# Minibinder design against 3-dehydroquinate dehydratase

The target is 3-dehydroquinate dehydratase.

Target sequence: MKKYIYIINGPNLNFIGKREIKIYGNKSFNCFYKKLKNKYKKNIKLKYFQTNSESKIINKLYKLNKKNIYGILLNAAAYSHTSLSILDCIKSIKIPVIEIHISNIYKREKIRNISLISKNCKGIIVGFGLLSYDIALYYFCNK

Starting binder sequence: GLLTEEEVEKIFSGYNLKELAKEILKVGFLIIENEKYQEYYQKVNKILLKIFERKLEEEEKKEAQ

Backbone model:
Amino acid sequence: MKKYIYIINGPNLNFIGKREIKIYGNKSFNCFYKKLKNKYKKNIKLKYFQTNSESKIINKLYKLNKKNIYGILLNAAAYSHTSLSILDCIKSIKIPVIEIHISNIYKREKIRNISLISKNCKGIIVGFGLLSYDIALYYFCNK
Amino acid sequence: GLLTEEEVEKIFSGYNLKELAKEILKVGFLIIENEKYQEYYQKVNKILLKIFERKLEEEEKKEAQ
Repeated sequence: MKKYIYIINGPNLNFIGKREIKIYGNKSFNCFYKKLKNKYKKNIKLKYFQTNSESKIINKLYKLNKKNIYGILLNAAAYSHTSLSILDCIKSIKIPVIEIHISNIYKREKIRNISLISKNCKGIIVGFGLLSYDIALYYFCNK
Repeated sequence: GLLTEEEVEKIFSGYNLKELAKEILKVGFLIIENEKYQEYYQKVNKILLKIFERKLEEEEKKEAQ
């Protein structure tokens, strides 16, 4: 039975950075997602959701918790550093969540050095660019 | 004791991609939870990135053939 895995991207993550465009040839995260979905299609059923809204992230996590979802790759963007609500939501669901930051948050604003939500995540991947999604999928997959 | 950067490179160059992914998740928590050694684990993280990227490229080349 194929494992369902969701990518959830938070605010401003519908586009990728200039470095990643050079590698992937397109600034849309949706285009990267389609390549990633095809790359792992023998092992997983990959799904994607992006929103700029904290409440929609929370509602999506609860909706997925009612389903047989094997794992969630969550890039909550700035909400990782501010949202006790997402932290509490992750604690209350049974699906393992891997937190992703594509940039090196430890070299940015001091408030970004701390992830509030990581405490209830299965793991956190920081500063690997779009490769971070491959890393998280290799963790979940037996590829 | 803490491994040197050369020891980290040598040890983890022998890991496959799944083993590397597991180690990267562990190091991610060590960076956050261990203020005393945060800079050390950030250096380990960079080494793991290089190794993972290199091995992924090698695997993708084999699959494209």

All structures and effects on binding described here are computed predictions, not laboratory measurements.

Mutant 1. K18Q changes a lysine in the binder's second helix that hydrogen bonds to target N142 and the backbone of target C141. Predicted binding is stronger than for the starting design, and this mutant becomes the incumbent. Q18 lies against N142 and keeps that bond, while the bond to C141 and another between binder E59 and target Y138 disappear. The contacts do not readily explain the gain.

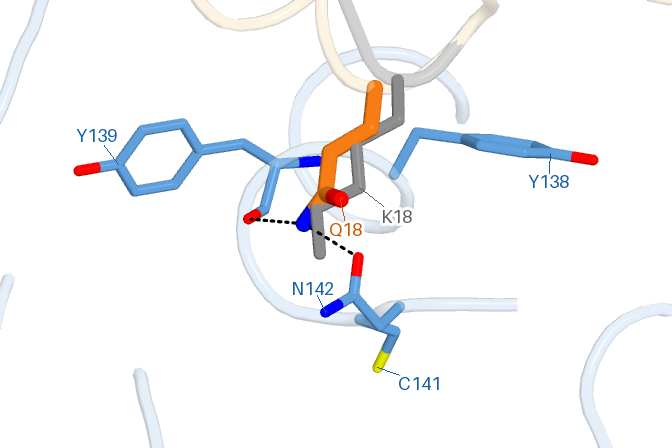
K18Q with target Y138, Y139, C141 and N142, showing the old side chain in gray, the new one in orange and target residues in blue. Dashes in these pictures mark polar contacts in a single prediction; only those that persist from model to model count as bonds in the text.

Mutant 2. E53M replaces a third-helix glutamate that touches target L131 and forms a salt bridge with target R19. Predicted affinity decreases sharply, so E53 stays. Methionine still meets L131 but cannot pair with the arginine, and the salt bridge from binder E63 to target K143 also goes, as does the contact of binder L56 with target D134. The lost charge pairing may account for the drop.

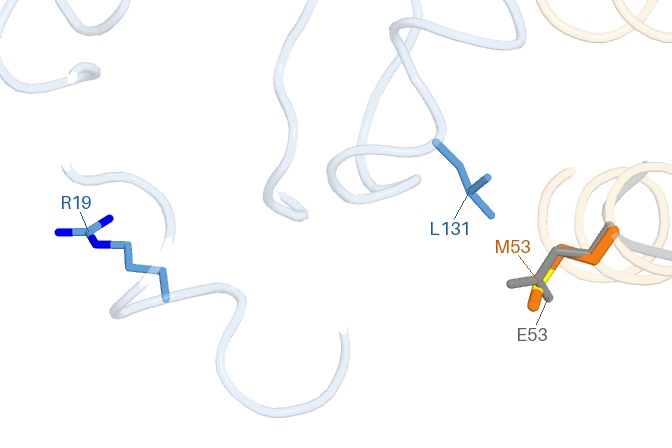
E53M with target R19 and L131.

Mutant 3. I32L alters a second-helix residue that rests against target I124. The modelled interface improves, and the change joins K18Q in the incumbent. L32 keeps I124 and also reaches target Y106. Leucine branches farther from the backbone than isoleucine, which probably helps it span the two side chains.

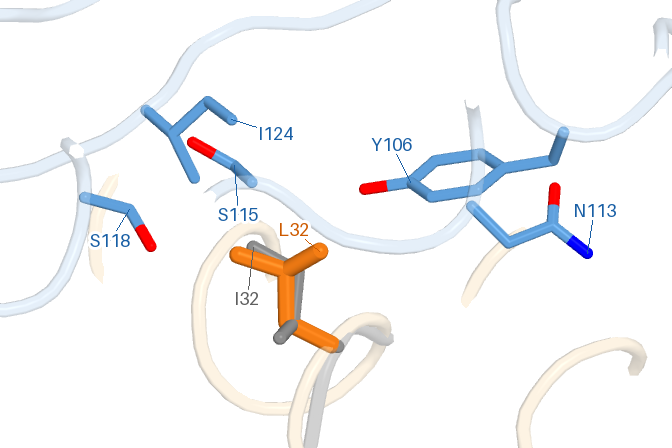
I32L with target Y106, N113, S115, S118 and I124.

Mutant 4. A21E changes a second-helix alanine nestled among target I135, Y138 and Y139. It is predicted to be highly deleterious and is dropped. The binder adopts a different pose, in which E21 forms a salt bridge with target R19. The original hydrophobic site likely has neither room for glutamate nor a partner for its charge.

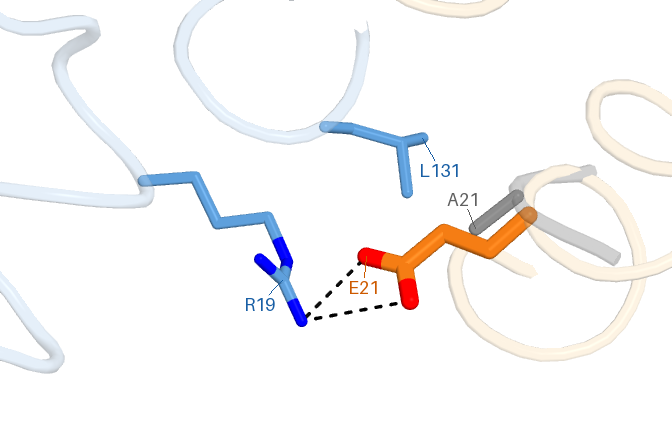
A21E with target R19 and L131, with the old binder laid onto the new pose.

Mutant 5. F52N, L56D and E60D change one face of the third helix. On the target, F52 contacts L131, D134, I135 and Y138, L56 contacts D134 and Y138, and E60 forms a salt bridge with K39. The mutant underperforms badly in silico, and none of the changes is kept. The binder can no longer be placed reliably. Stripping away hydrophobic surface and adding an acid beside target D134 are plausible causes, but the effects cannot be separated.

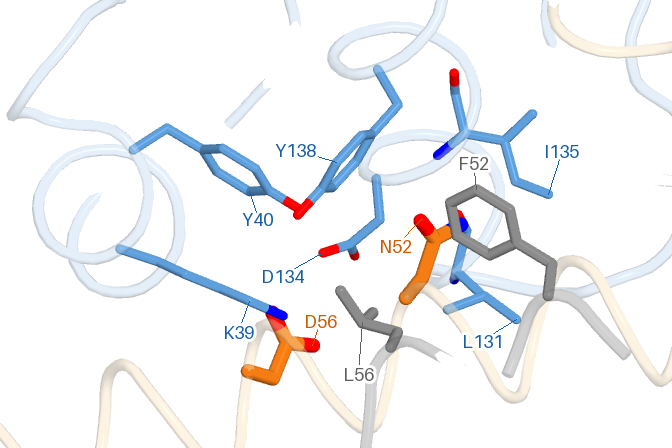
F52N and L56D laid onto the earlier design's pose, with target K39, Y40, L131, D134, I135 and Y138.

Mutant 6. L25W replaces a second-helix leucine seated among target I98, G123, I125 and Y139. Predicted binding is far weaker, and the incumbent stands. No dependable bound arrangement emerges, which suggests that the indole ring is too bulky for this pocket.

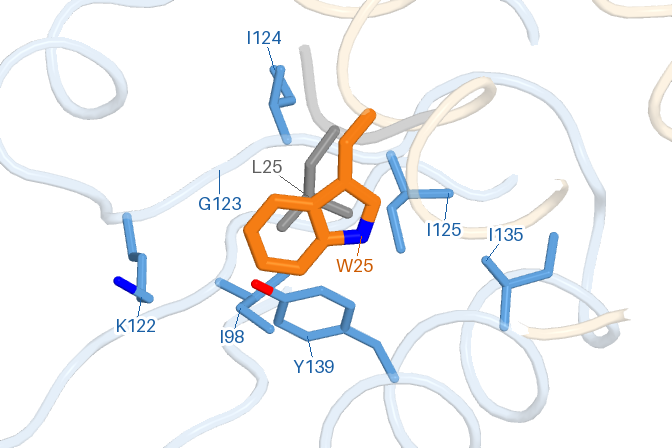
L25W with target I98, K122, G123, I124, I125, I135 and Y139.

Mutant 7. F52Y adds a hydroxyl to the binder ring that lies against target L131, D134, I135 and Y138. The modelled interface deteriorates, so F52 is retained. Y52 touches only L131 and I135. Binder A21 loses target I135 and Y138, and binder E53 loses L131, although binder Q18 gains a bond to the backbone of target N142. The hydroxyl may force the ring to shift, loosening the neighboring helix as well.

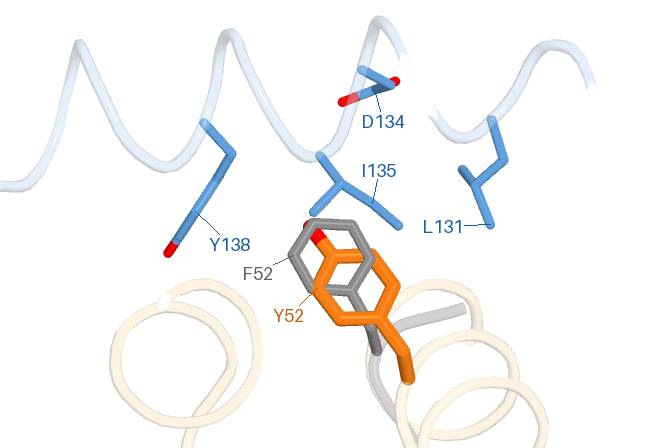
F52Y with target L131, D134, I135 and Y138.

Mutant 8. F29Q, F52L and E59S are made together. Binder F29, in the second helix, covers target S118, K122, G123 and I124; F52 lies along the target helix from L131 to Y138; and binder E59 only grazes Y138. Predicted affinity decreases greatly, and the set is discarded. The binder's position becomes too uncertain to read contacts from. Removing both aromatic rings may cost too much packing, though no single change can be blamed.

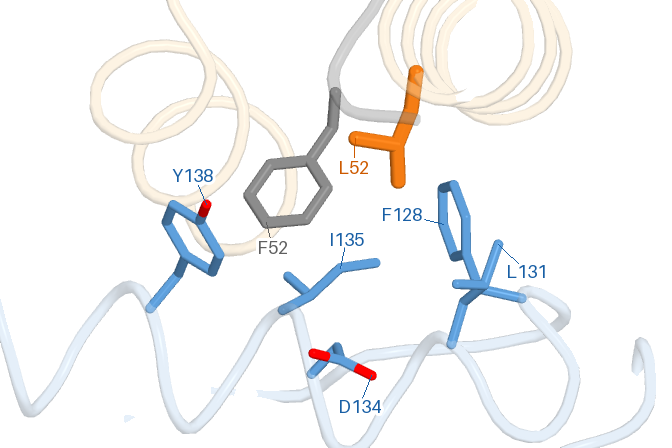
F52L with target F128, L131, D134, I135 and Y138.

Mutant 9. L25V shortens the binder side chain in the pocket formed by target I98, G123, I125 and Y139. The change is predicted to be neutral, and the incumbent keeps leucine. V25 reaches the same residues, so the pocket seems to accept a smaller aliphatic group much more readily than tryptophan.

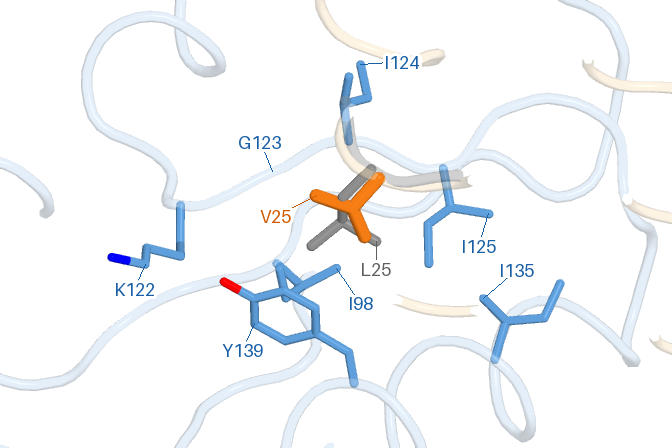
L25V with target I98, K122, G123, I124, I125, I135 and Y139.

Mutant 10. L3M, F29M and L49F are combined. Binder L3 sits in a loop with no consistent target contact, F29 covers target S118, K122, G123 and I124, and L49 in the third helix touches target F128. The mutant outperforms the incumbent in silico, and all three changes are carried forward. M3 still has no regular partner, and M29 keeps the old contacts apart from K122. F49 extends from F128 to target L131 and I135, while binder F52 gives up L131. The broader hydrophobic coverage by F49 could contribute, but this mutant does not isolate it.

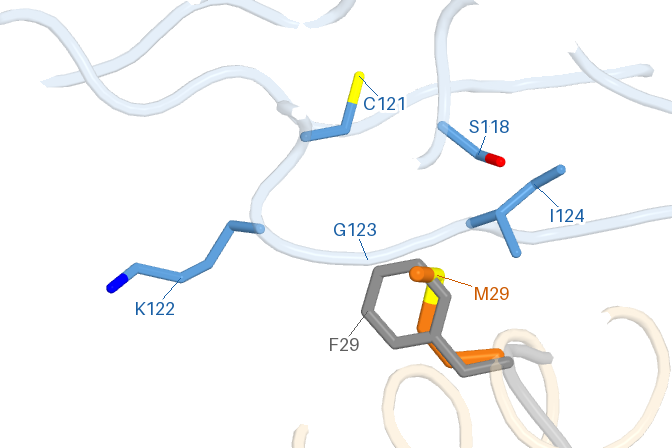
F29M with target S118, C121, K122, G123 and I124.

Mutant 11. Q42M replaces a third-helix glutamine that leans on target Y106. Predicted binding is about the same, and Q42 stays. Methionine makes the same contact, suggesting that the length of the side chain matters more here than its polarity.

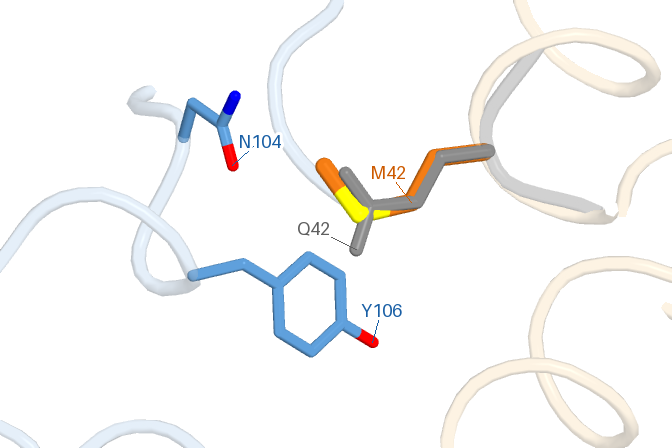
Q42M with target N104 and Y106.

Mutant 12. F52Y is now made alongside binder F49, in a background where F52 touches target D134, I135 and Y138. It is predicted to be deleterious and is not adopted. As in mutant 7, Y52 contacts only L131 and I135, and binder A21 parts from I135 and Y138. Binder I24 gains target F128 and binder L32 gains target S115, evidently without compensating. The same pattern in both backgrounds points to a poor fit for the hydroxyl.

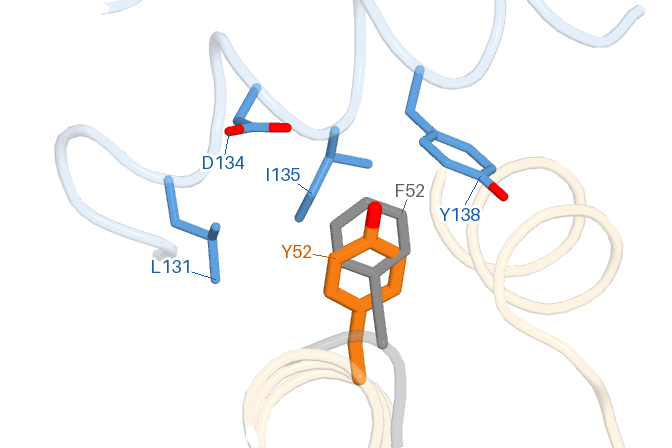
F52Y beside target L131, D134, I135 and Y138.

Mutant 13. L25F puts an aromatic ring where the binder's leucine meets target I98, G123, I125 and Y139. The modelled interface deteriorates markedly, leaving the incumbent in place. F25 touches the same residues, and some contacts form elsewhere, but binder A21 loses target I135 and Y138, and binder Q18 loses its hydrogen bond to the Y138 backbone. The ring probably props the second helix away from the target, in keeping with the size limit implied by tryptophan.

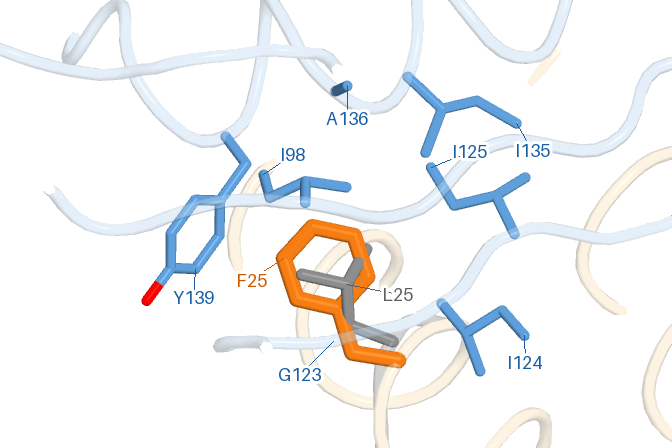
L25F with target I98, G123, I124, I125, I135, A136 and Y139.

Mutant 14. F49M exchanges the binder ring spanning target F128, L131 and I135 for a flexible chain. Predicted affinity is essentially unchanged, and F49 remains. M49 holds F128 and L131 but not I135, and binder F52 regains L131. A sizeable hydrophobic residue appears sufficient here, aromatic or not.

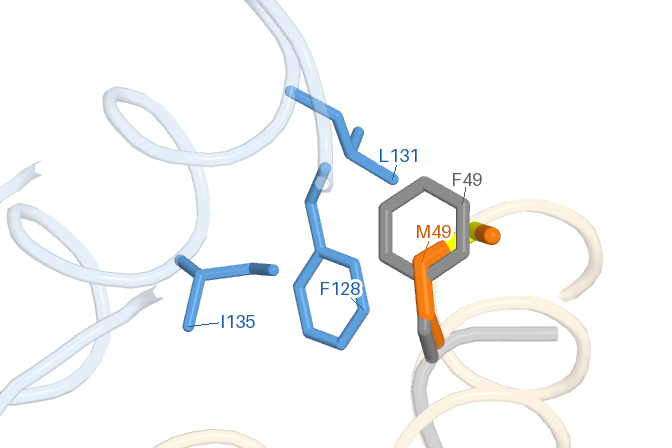
F49M with target F128, L131 and I135.

Mutant 15. L32V, F52Y and E60Y are introduced together. L32 bridges target Y106 and I124, F52 touches target D134, I135 and Y138, and E60 pairs with target K39. Predicted binding is much weaker, and all three are dropped. V32 keeps I124 but trades Y106 for target S118, Y60 finds no lasting contact, and Y52 shifts as before, with binder A21 again losing I135 and Y138. The decline exceeds that of F52Y alone, so losing the Y106 contact, the salt bridge or both probably adds to the cost.

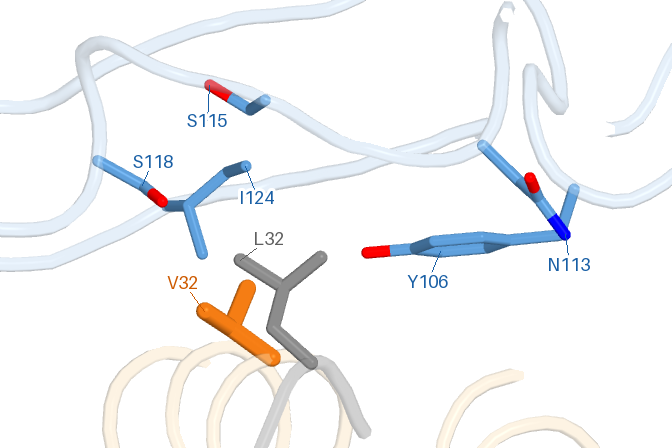
L32V with target Y106, N113, S115, S118 and I124.

Mutant 16. Q18D changes the binder glutamine that, in the incumbent, touches target N142 and hydrogen bonds to the backbone of target Y138. The mutant underperforms in silico, so Q18 is kept. D18 touches and bonds to N142 but lacks the bond to Y138. Aspartate cannot donate a hydrogen bond to the backbone carbonyls at the end of this target helix, and its negative charge is probably unwelcome among them.

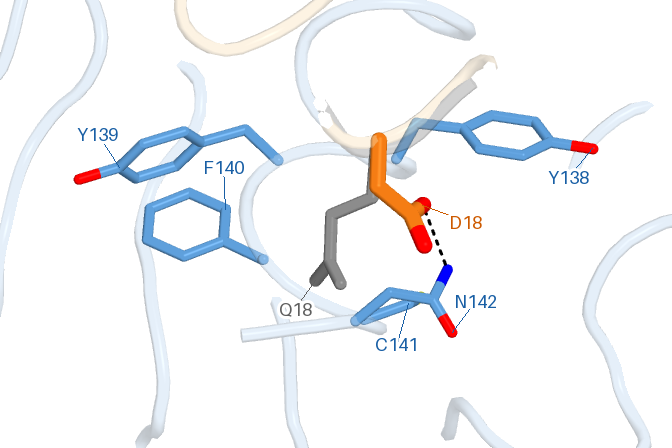
Q18D with target Y138, Y139, F140, C141 and N142.

Mutant 17. I24F enlarges a second-helix residue in contact with target I135. The modelled interface neither improves nor deteriorates, and I24 stays. F24 adds target F128 and binder L25 gains target K122, but binder Q18 loses its bond to target Y138 and binder M29 loses target I124. These gains and losses may cancel.

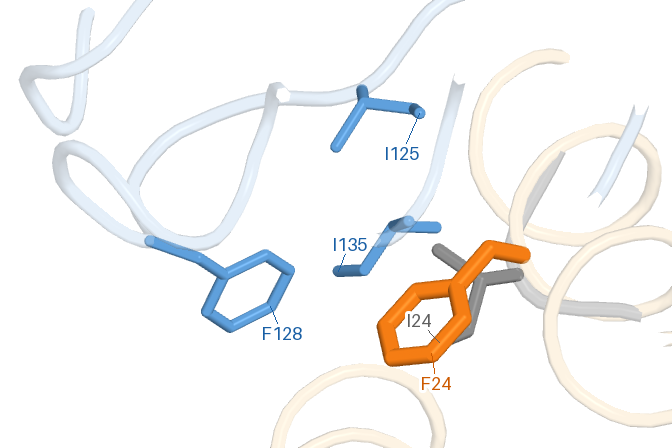
I24F with target I125, F128 and I135.

Mutant 18. Q38R lengthens a third-helix residue that only brushes target Y106. The predicted effect is neutral, and the change is not taken up. R38 settles against Y106 and binder L32 gains target S115, while binder Q42 loses Y106. Arginine seems merely to take over its neighbor's role.

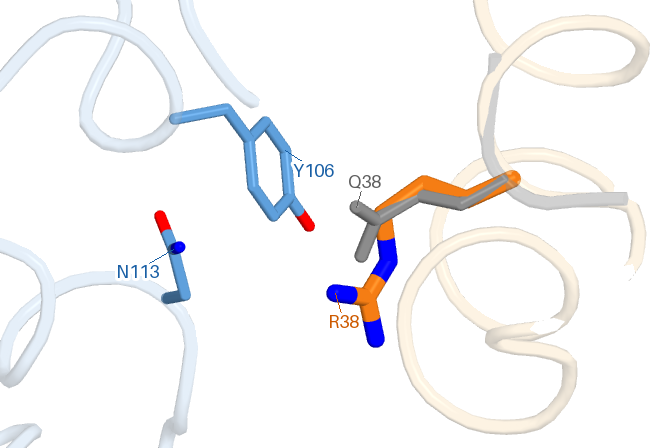
Q38R with target Y106 and N113.

Mutant 19. Q18N, L25V and Q42M are made in combination. Q18 touches target N142 and bonds to the backbone of target Y138, L25 sits among target I98, G123, I125 and Y139, and Q42 rests on target Y106. Predicted affinity holds about level, and the incumbent is retained. N18 bonds to the backbones of target Y138 and C141, V25 and M42 preserve the earlier contacts, and binder I24 gains target F128. Since L25V and Q42M are each neutral alone, asparagine is likely an adequate substitute for glutamine at position 18.

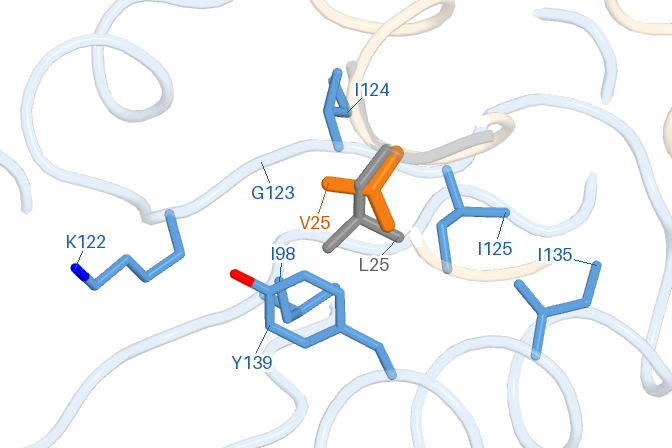
L25V beside target I98, K122, G123, I124, I125, I135 and Y139.

The best design overall is mutant 10, which carries L3M, K18Q, F29M, I32L and L49F. Its predicted binding is far stronger than that of the starting design, and its interface is modelled with confidence.

Final binder sequence: GLMTEEEVEKIFSGYNLQELAKEILKVGMLILENEKYQEYYQKVNKILFKIFERKLEEEEKKEAQ

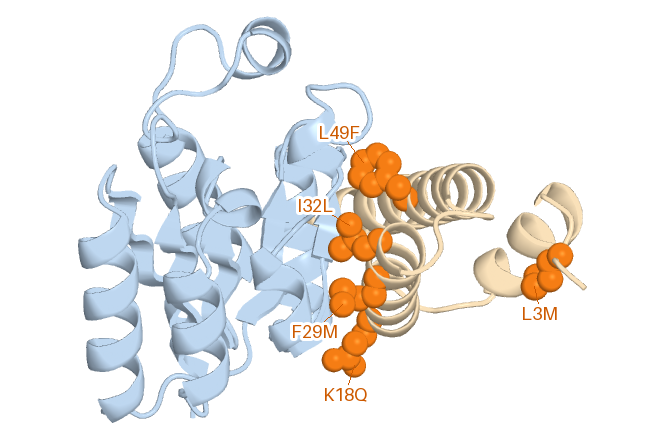
The final complex, with the target in pale blue, the binder in pale orange and the side chains that differ from the start as orange spheres.

The predictions favor a closely fitted hydrophobic face, built from the binder's second and third helices, against the target's G123 to F128 stretch and the helix bearing L131, I135, Y138 and Y139. Its center is the most selective part. Binder position 21 suits a small nonpolar residue such as alanine, position 25 takes leucine or valine, and position 52 prefers phenylalanine to tyrosine. Nearby, position 49 accepts phenylalanine or methionine, and position 24 isoleucine or phenylalanine. Leucine is favored at position 32, where it reaches both target Y106 and I124. Methionine at 29 fits against target S118, G123 and I124, though its own contribution is untested.

At the rim, the predictions favor a neutral amide at binder position 18, next to the target backbone around Y138, and glutamate over methionine at 53. Binder E60 and E63 form salt bridges with target K39 and K143 and seem worth keeping, although neither is changed on its own. Binder positions 38 and 42 tolerate the long side chains tried there without gain. The changes to avoid, on these predictions, are an acid at 18 or 21, an aromatic ring at 25, a hydroxyl on the ring at 52, and wholesale polar replacement of the third helix's hydrophobic face.